Target, carbon monoxide dehydrogenase subunit G from Panacagrimonas: MNIKIDLERHKTVPLSQVQLASLLTDVEGTLKKFPKLKKLNVLGAQDFRLDMHTIGSSIAKIAHDVSFGARCTLDLPKSELSWKPIPKVGNAQLEGQLRLAGEGKSTRITLRVRGELNDVPVPLMYRLVAPAFIQGKFTALIDSFLDKLTAASGSHKAQVSA

Starting minibinder, 83 residues: EMEAFLKFLPIVNEIDEMEENLEEFEEEMKKGKNPEVQTEEAKKRYYFNKKIVEKLKAIATPIFPIMAILIIIEHLLKKKKNN

Computed backbone of the complex, before any changes:
Amino acid sequence: MNIKIDLERHKTVPLSQVQLASLLTDVEGTLKKFPKLKKLNVLGAQDFRLDMHTIGSSIAKIAHDVSFGARCTLDLPKSELSWKPIPKVGNAQLEGQLRLAGEGKSTRITLRVRGELNDVPVPLMYRLVAPAFIQGKFTALIDSFLDKLTAASGSHKAQVSA
Amino acid sequence: EMEAFLKFLPIVNEIDEMEENLEEFEEEMKKGKNPEVQTEEAKKRYYFNKKIVEKLKAIATPIFPIMAILIIIEHLLKKKKNN
């Protein structure tokens, strides 16, 4: 069963846009914090494959190993790091946009993820509920991602040498 | 019934997250590199939380298919009512 993903999450943190700039410029470091990431494979200068640990639930009897390609683009005027699917890479076509919007001494971080998971093994009786269940799973993953991104940035006062 | 299912999903997600946290804790215990997970207090907490997760899964696991069936029945009844 193919399942569509379309979600937008945001988090406001008491950090300036400058303090968060590495989220946009350190692409590999940002992607490494993706939750349930098993391996980040570098395919090129701006091309990656994210192999995830099994996503699912023993309660719902859904288990799926998600893998997707990310061709990244940095748009500094928009304060945006985005990615698009890489053809024939992985079993999902997911695009995303990570944007920073400064609000005085705070920053609103917005992450939008859109696309499709291919061939998710869904029992027939669960086909009516699986999209909602999987969308809920990805919502939780994206919220965890935003938490991890901002936790690492907030820890930088334990600065090691530049 | 979809509304009830949507309210049930956060509960399932919380249980799954608790299980994932236990698995991470268990991995750290096996590695032996984090002294905070090697204390007797940490081990007692781990086994207590593991029992809670097992009980929660035992409760939630039969509920999930029941709610899925109720949604199918509701869907079929709406089709019959509209016809």

The target site combines a largely hydrophobic helical surface (M125, Y126, L128, V129, A132, F133) with a strand-and-loop segment (S57, S58, I59, A60) and the positive charges of K36 and K137. The binder meets it with two helices. The first supplies nonpolar F5, L9, V12 and I15 and acidic D16 and E20, while the second presents a face that includes F64, P65 and A68.

All structures and outcomes here are computed, and none is measured. Each variant is built on and compared with the incumbent, the best design so far. Residues belong to the binder unless marked as the target's.

## Variant 1

What does E20V/F64E do to the starting design?

Result: A large predicted loss, with no reliable binding pose. V20 cannot keep the salt bridge to target K36, and E64 puts a charge where phenylalanine packs against target I59, A60, Y126, V129 and F133. Either change could be costly.

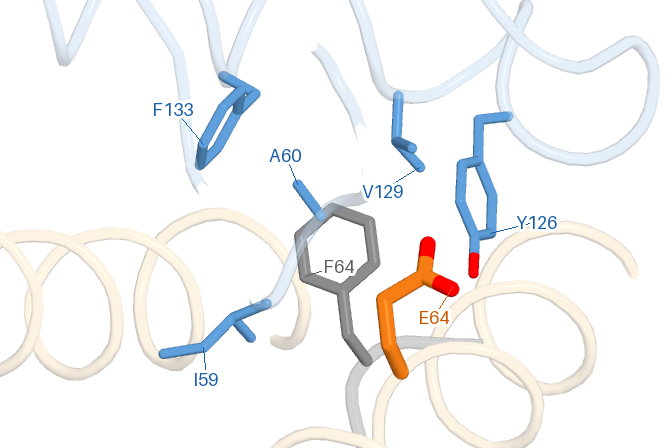
F64E, overlaid on the earlier pose beside target I59, Y126 and F133, with the old side chain gray, the new one orange and target residues blue. These views use one predicted model apiece and draw its polar contacts as dashes; the text follows the consensus of the predictions, so the two can differ.

## Variant 2

How does L6P/L9W/I69F fare?

Result: It is predicted to be deleterious. L9 rests on target A132 and F133, whereas the bulkier W9 meets target V129 instead. F69 only grazes target M125, where isoleucine packs, and P6 loses a faint contact with target A132 and may distort the first helix.

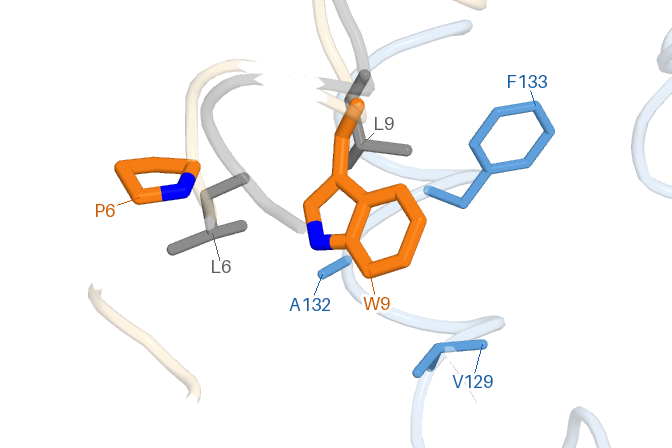
L9W and L6P beside target V129, A132 and F133.

## Variant 3

What follows from D16N/I69V?

Result: The predicted loss is large. N16 keeps the hydrogen bond to target S57 but, being uncharged, gives up the salt bridge to target K137. The shorter V69 scarcely reaches target M125, and V12 loses target F133, so both charge and packing may contribute.

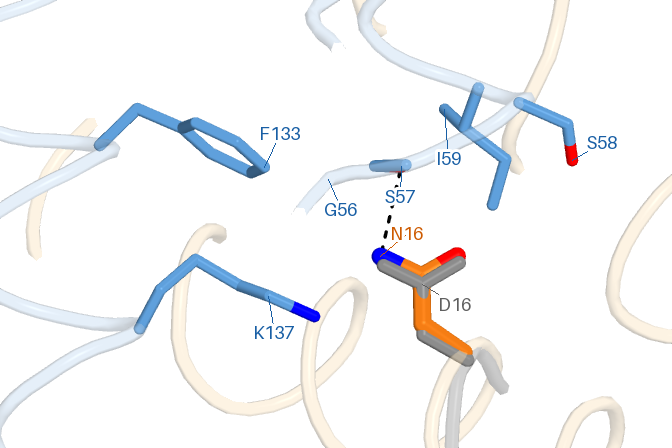
D16N with target S57, I59, F133 and K137.

## Variant 4

What is the effect of I15P/T61S/F64Y?

Result: It is predicted to be strongly deleterious, and the binder cannot be placed with confidence. In the incumbent, I15 packs against target I59, T61 brushes it, and F64 occupies the hydrophobic centre. Proline may disrupt the first helix, but its effect cannot be separated from the others.

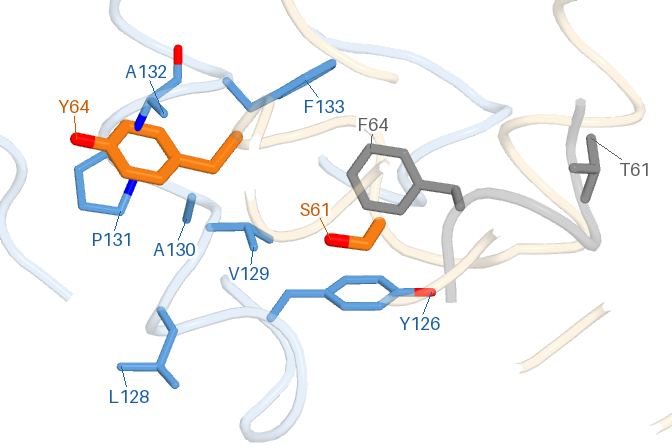
F64Y and T61S, overlaid on the earlier pose, with target Y126, V129 and F133.

## Variant 5

How does L6F/L9F/F64K compare?

Result: A large loss is predicted, without a dependable pose. Lysine brings a charge to the nonpolar patch that F64 covers, a plausible penalty. The new rings at 6 and 9 may also crowd target A132 and F133.

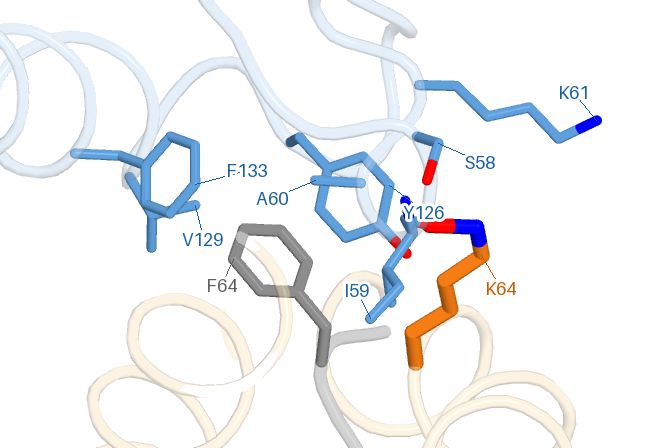
F64K among target I59, A60, Y126, V129 and F133.

## Variant 6

What happens with D16Q/A68I?

Result: The pair is predicted to be highly deleterious, leaving the pose uncertain. Glutamine lengthens the side chain that bonds to target S57 and removes the charge paired with target K137. Isoleucine adds bulk beside target Y126. This variant alone cannot say which matters.

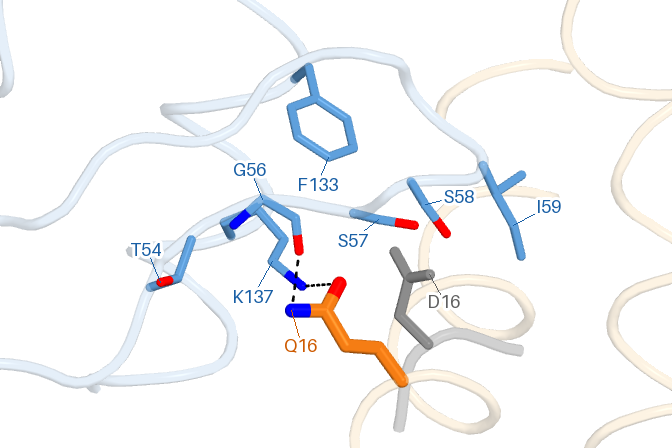
D16Q near target S57, I59 and K137.

## Variant 7

Where does L6K/L9E/A60L lead?

Result: To a large predicted loss and no trustworthy pose. Charges replace the leucines facing target A132 and F133, probably a poor match for that nonpolar surface. Leucine may also be too big where A60 sits against target I59.

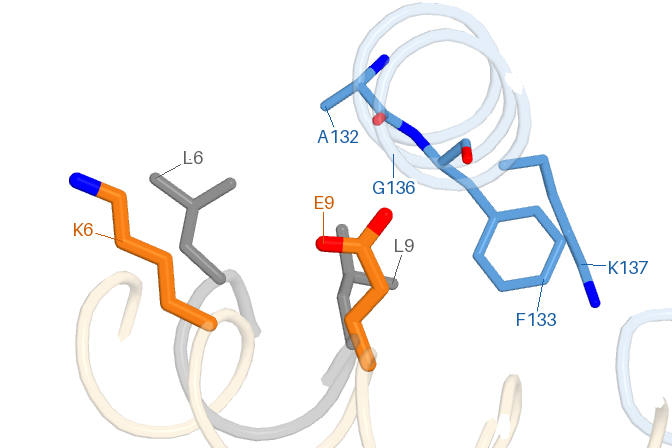
L9E and L6K with target A132, F133, G136 and K137.

## Variant 8

What comes of V12Y/D16M/E20F?

Result: The set is predicted to be strongly deleterious, and no convincing complex emerges. The acids that pair with target K137 and K36 are gone, and tyrosine must fit where the compact V12 meets target I59 and F133. Lost attraction and crowding are both plausible.

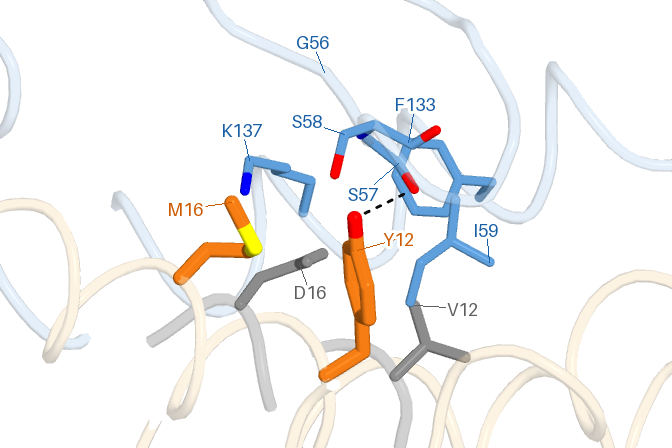
V12Y and D16M beside target S57, I59, F133 and K137.

## Variant 9

How does N13L/E20D/F64Y fare?

Result: A predicted gain makes this the new incumbent. N13 only skims target F133, G136 and K137, while L13 packs against them, plausibly burying more nonpolar surface. The shorter D20 keeps the salt bridge to target K36 and adds one to target K137. Y64 retains target I59, A60, Y126 and V129 but leaves target F133. Elsewhere, V12 loses target F133 and I71 loses target V129. The mutations carry forward together, with none individually credited.

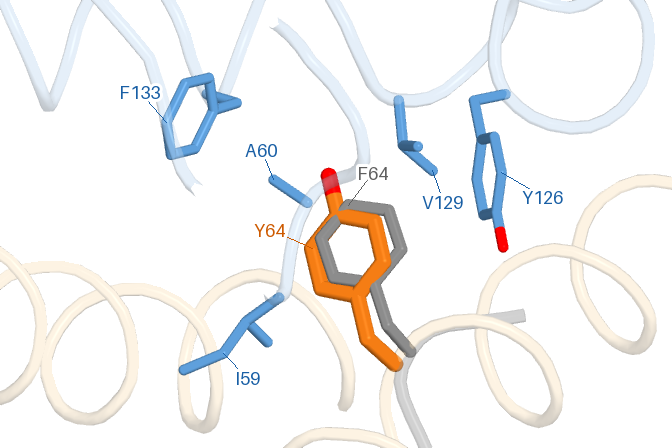
F64Y among target I59, A60, Y126, V129 and F133.

## Variant 10

What does E14K/Y64F do to this incumbent?

Result: It is predicted to be deleterious. F64 regains target F133, but L9 slips off target A132. Position 14 has no lasting target contact with either charge, which suggests, without proving, that tyrosine suits position 64 better here.

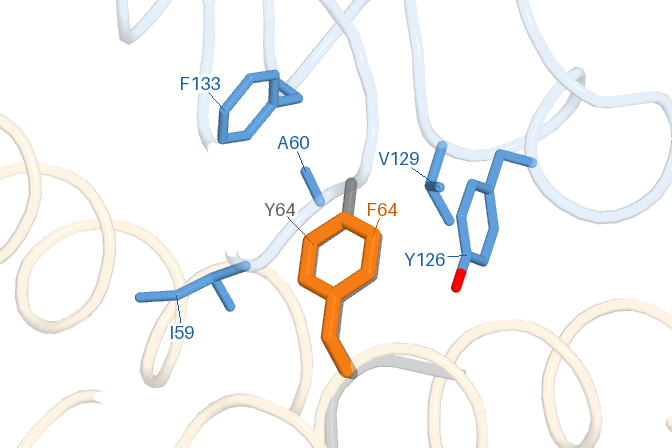
Y64F with target I59, A60, Y126, V129 and F133.

## Variant 11

What is the effect of F5W/F25L?

Result: A large predicted loss. W5 keeps target V129 and adds target F133, while V12 and I71 recover their earlier packing. Position 25 stays off the interface. The contacts do not explain this outcome, and a better-connected interface need not mean a better design.

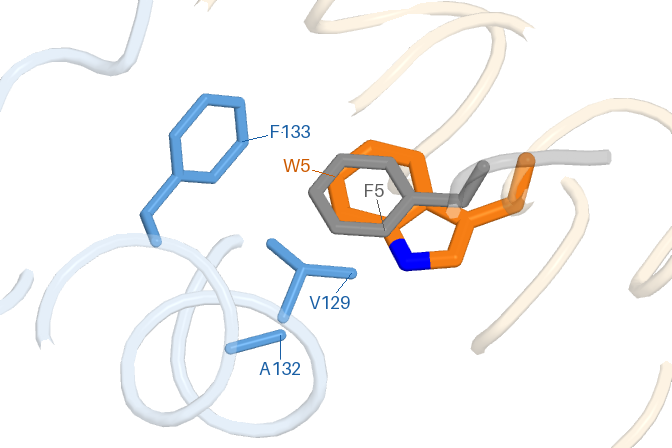
F5W beside target V129, A132 and F133.

## Variant 12

How does L22G/V37I/K57R compare?

Result: It is predicted to be highly deleterious. R57 still lies against target I59 but lacks lysine's hydrogen bond to target S58. Neither position 22 nor loop position 37 steadily touches the target, though a flexible glycine at 22 could weaken the first helix.

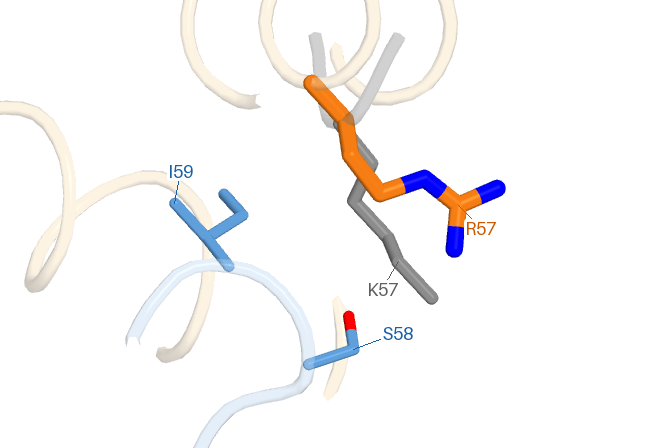
K57R next to target S58 and I59.

## Variant 13

What follows from D20E/E23D/A68E?

Result: The prediction is a large loss, with no reliable pose. E68 places a charge where alanine meets target Y126, in largely hydrophobic surroundings. The other mutations preserve charge but alter reach near target K36, and may disturb the salt bridges made by D20.

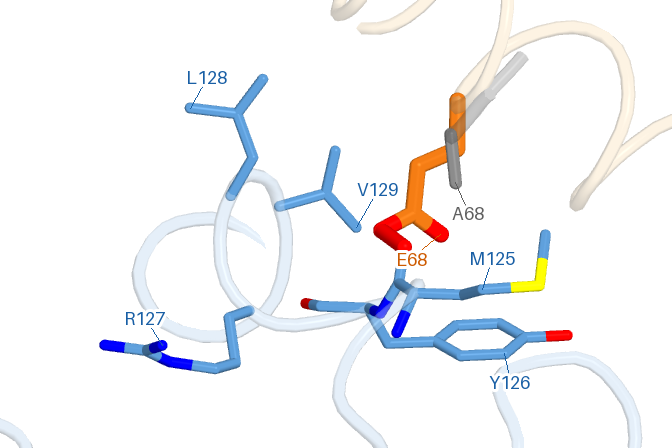
A68E with target M125, Y126, L128 and V129.

## Variant 14

What happens with E1G/A68I?

Result: The pair is predicted to be beneficial, and both mutations join the incumbent. A68 touches only target Y126, whereas I68 also reaches target M125 and V129. The gain comes although D16 loses its salt bridge to target K137, and I72 and H75 leave target M125 and L128, respectively. Position 1 remains off the interface, so fuller packing at 68 is the likelier cause. That also casts suspicion on D16Q in variant 6, though the background differs.

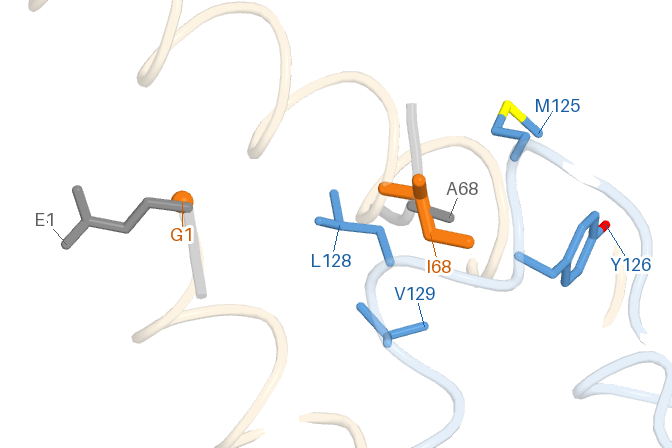
A68I and E1G, shown with target M125, Y126, L128 and V129.

## Variant 15

What comes of I11Y/M67F?

Result: It is predicted to be neutral, so the incumbent stays. Neither position engages the target steadily, before or after, so the new rings probably have little to add. P65 loses its packing against target Y126 at no evident net cost.

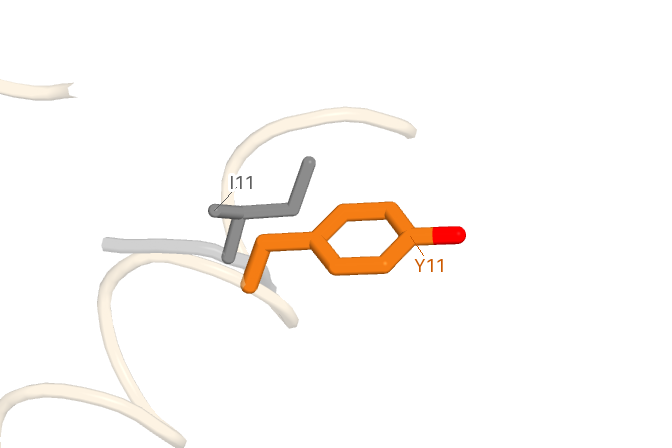
I11Y, with no target residue close enough to draw.

## Variant 16

How does E14K/Y47K/M67F fare?

Result: Essentially no change is predicted, and the mutations are not kept. Old and new side chains alike lack stable target contacts. Tolerance of E14K here supports Y64F as the source of the loss in variant 10.

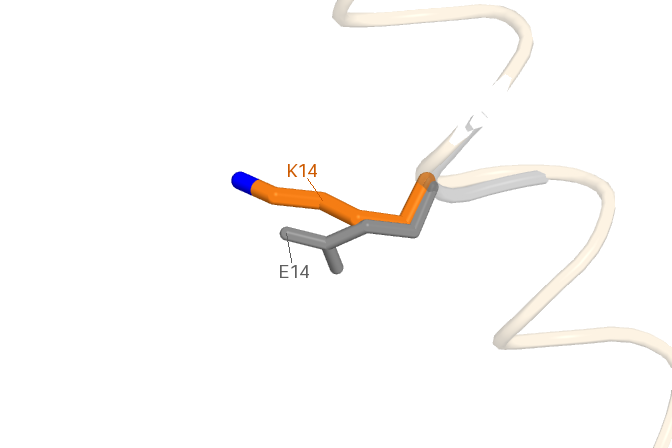
E14K, with no target residue near enough to show.

## Variant 17

What does D16E/E23Q/Y64F do?

Result: It brings a large predicted loss. E16 keeps the hydrogen bond to target S57 and forms a salt bridge to target K137, but D20 loses its own bridge to that lysine. Q23 gives up a faint contact with target K36, and F64 lacks tyrosine's contact with target V129. I15 and P65 also part from target I59 and Y126, respectively. The longer acid, the altered ring or both may shift the fit.

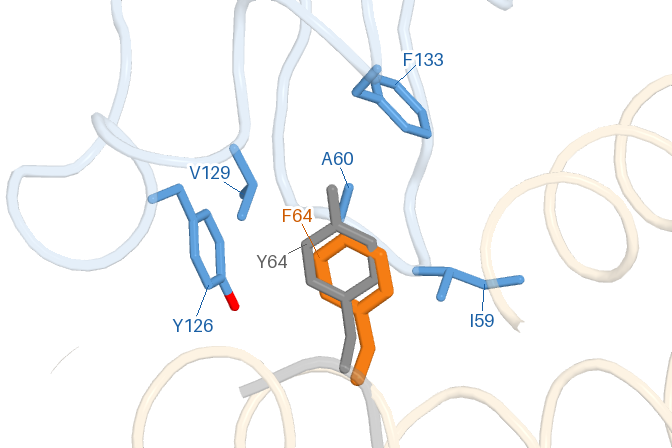
Y64F beside target I59, A60, Y126, V129 and F133.

## What the target wants

The best design is variant 14, which carries E1G/N13L/E20D/F64Y/A68I. It has a confidently modelled interface and is a large predicted gain over the start.

Final sequence: GMEAFLKFLPIVLEIDEMEDNLEEFEEEMKKGKNPEVQTEEAKKRYYFNKKIVEKLKAIATPIYPIMIILIIIEHLLKKKKNN

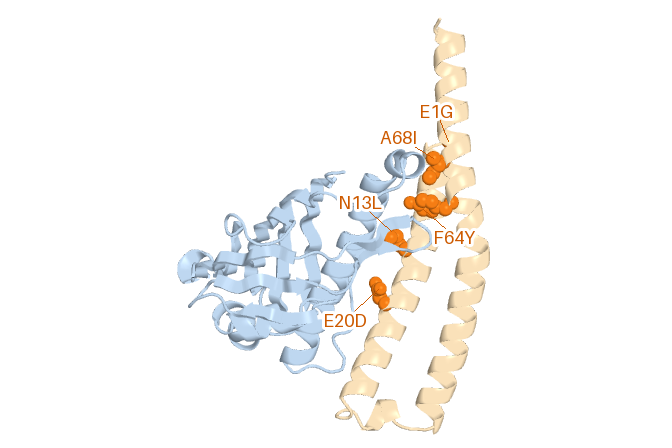
The final complex, with the target pale blue, the binder pale orange and side chains that differ from the start as orange spheres.

The predictions favor a closely fitted hydrophobic face. On the first helix, F5 meets target V129, leucines at 9 and 13 cover the surface around target F133, and V12 and I15 hold target I59. On the second, a small A60 also meets target I59, an aromatic at 64, preferably tyrosine in this setting, spans the target's loop and helical surface, and isoleucine at 68 packs against target M125, Y126 and V129.

Beside that face, they favor short acids: D16 to hydrogen-bond with target S57, and D20 to pair with target K36 and K137. Every variant that replaces D16 is a large predicted loss.

Because the mutations come in groups, the warnings are inferences. The predictions disfavor charges at 9, 64 or 68, larger rings at 5, 9 or 12, loss of the acids at 16 and 20, and proline or glycine introduced within the first helix.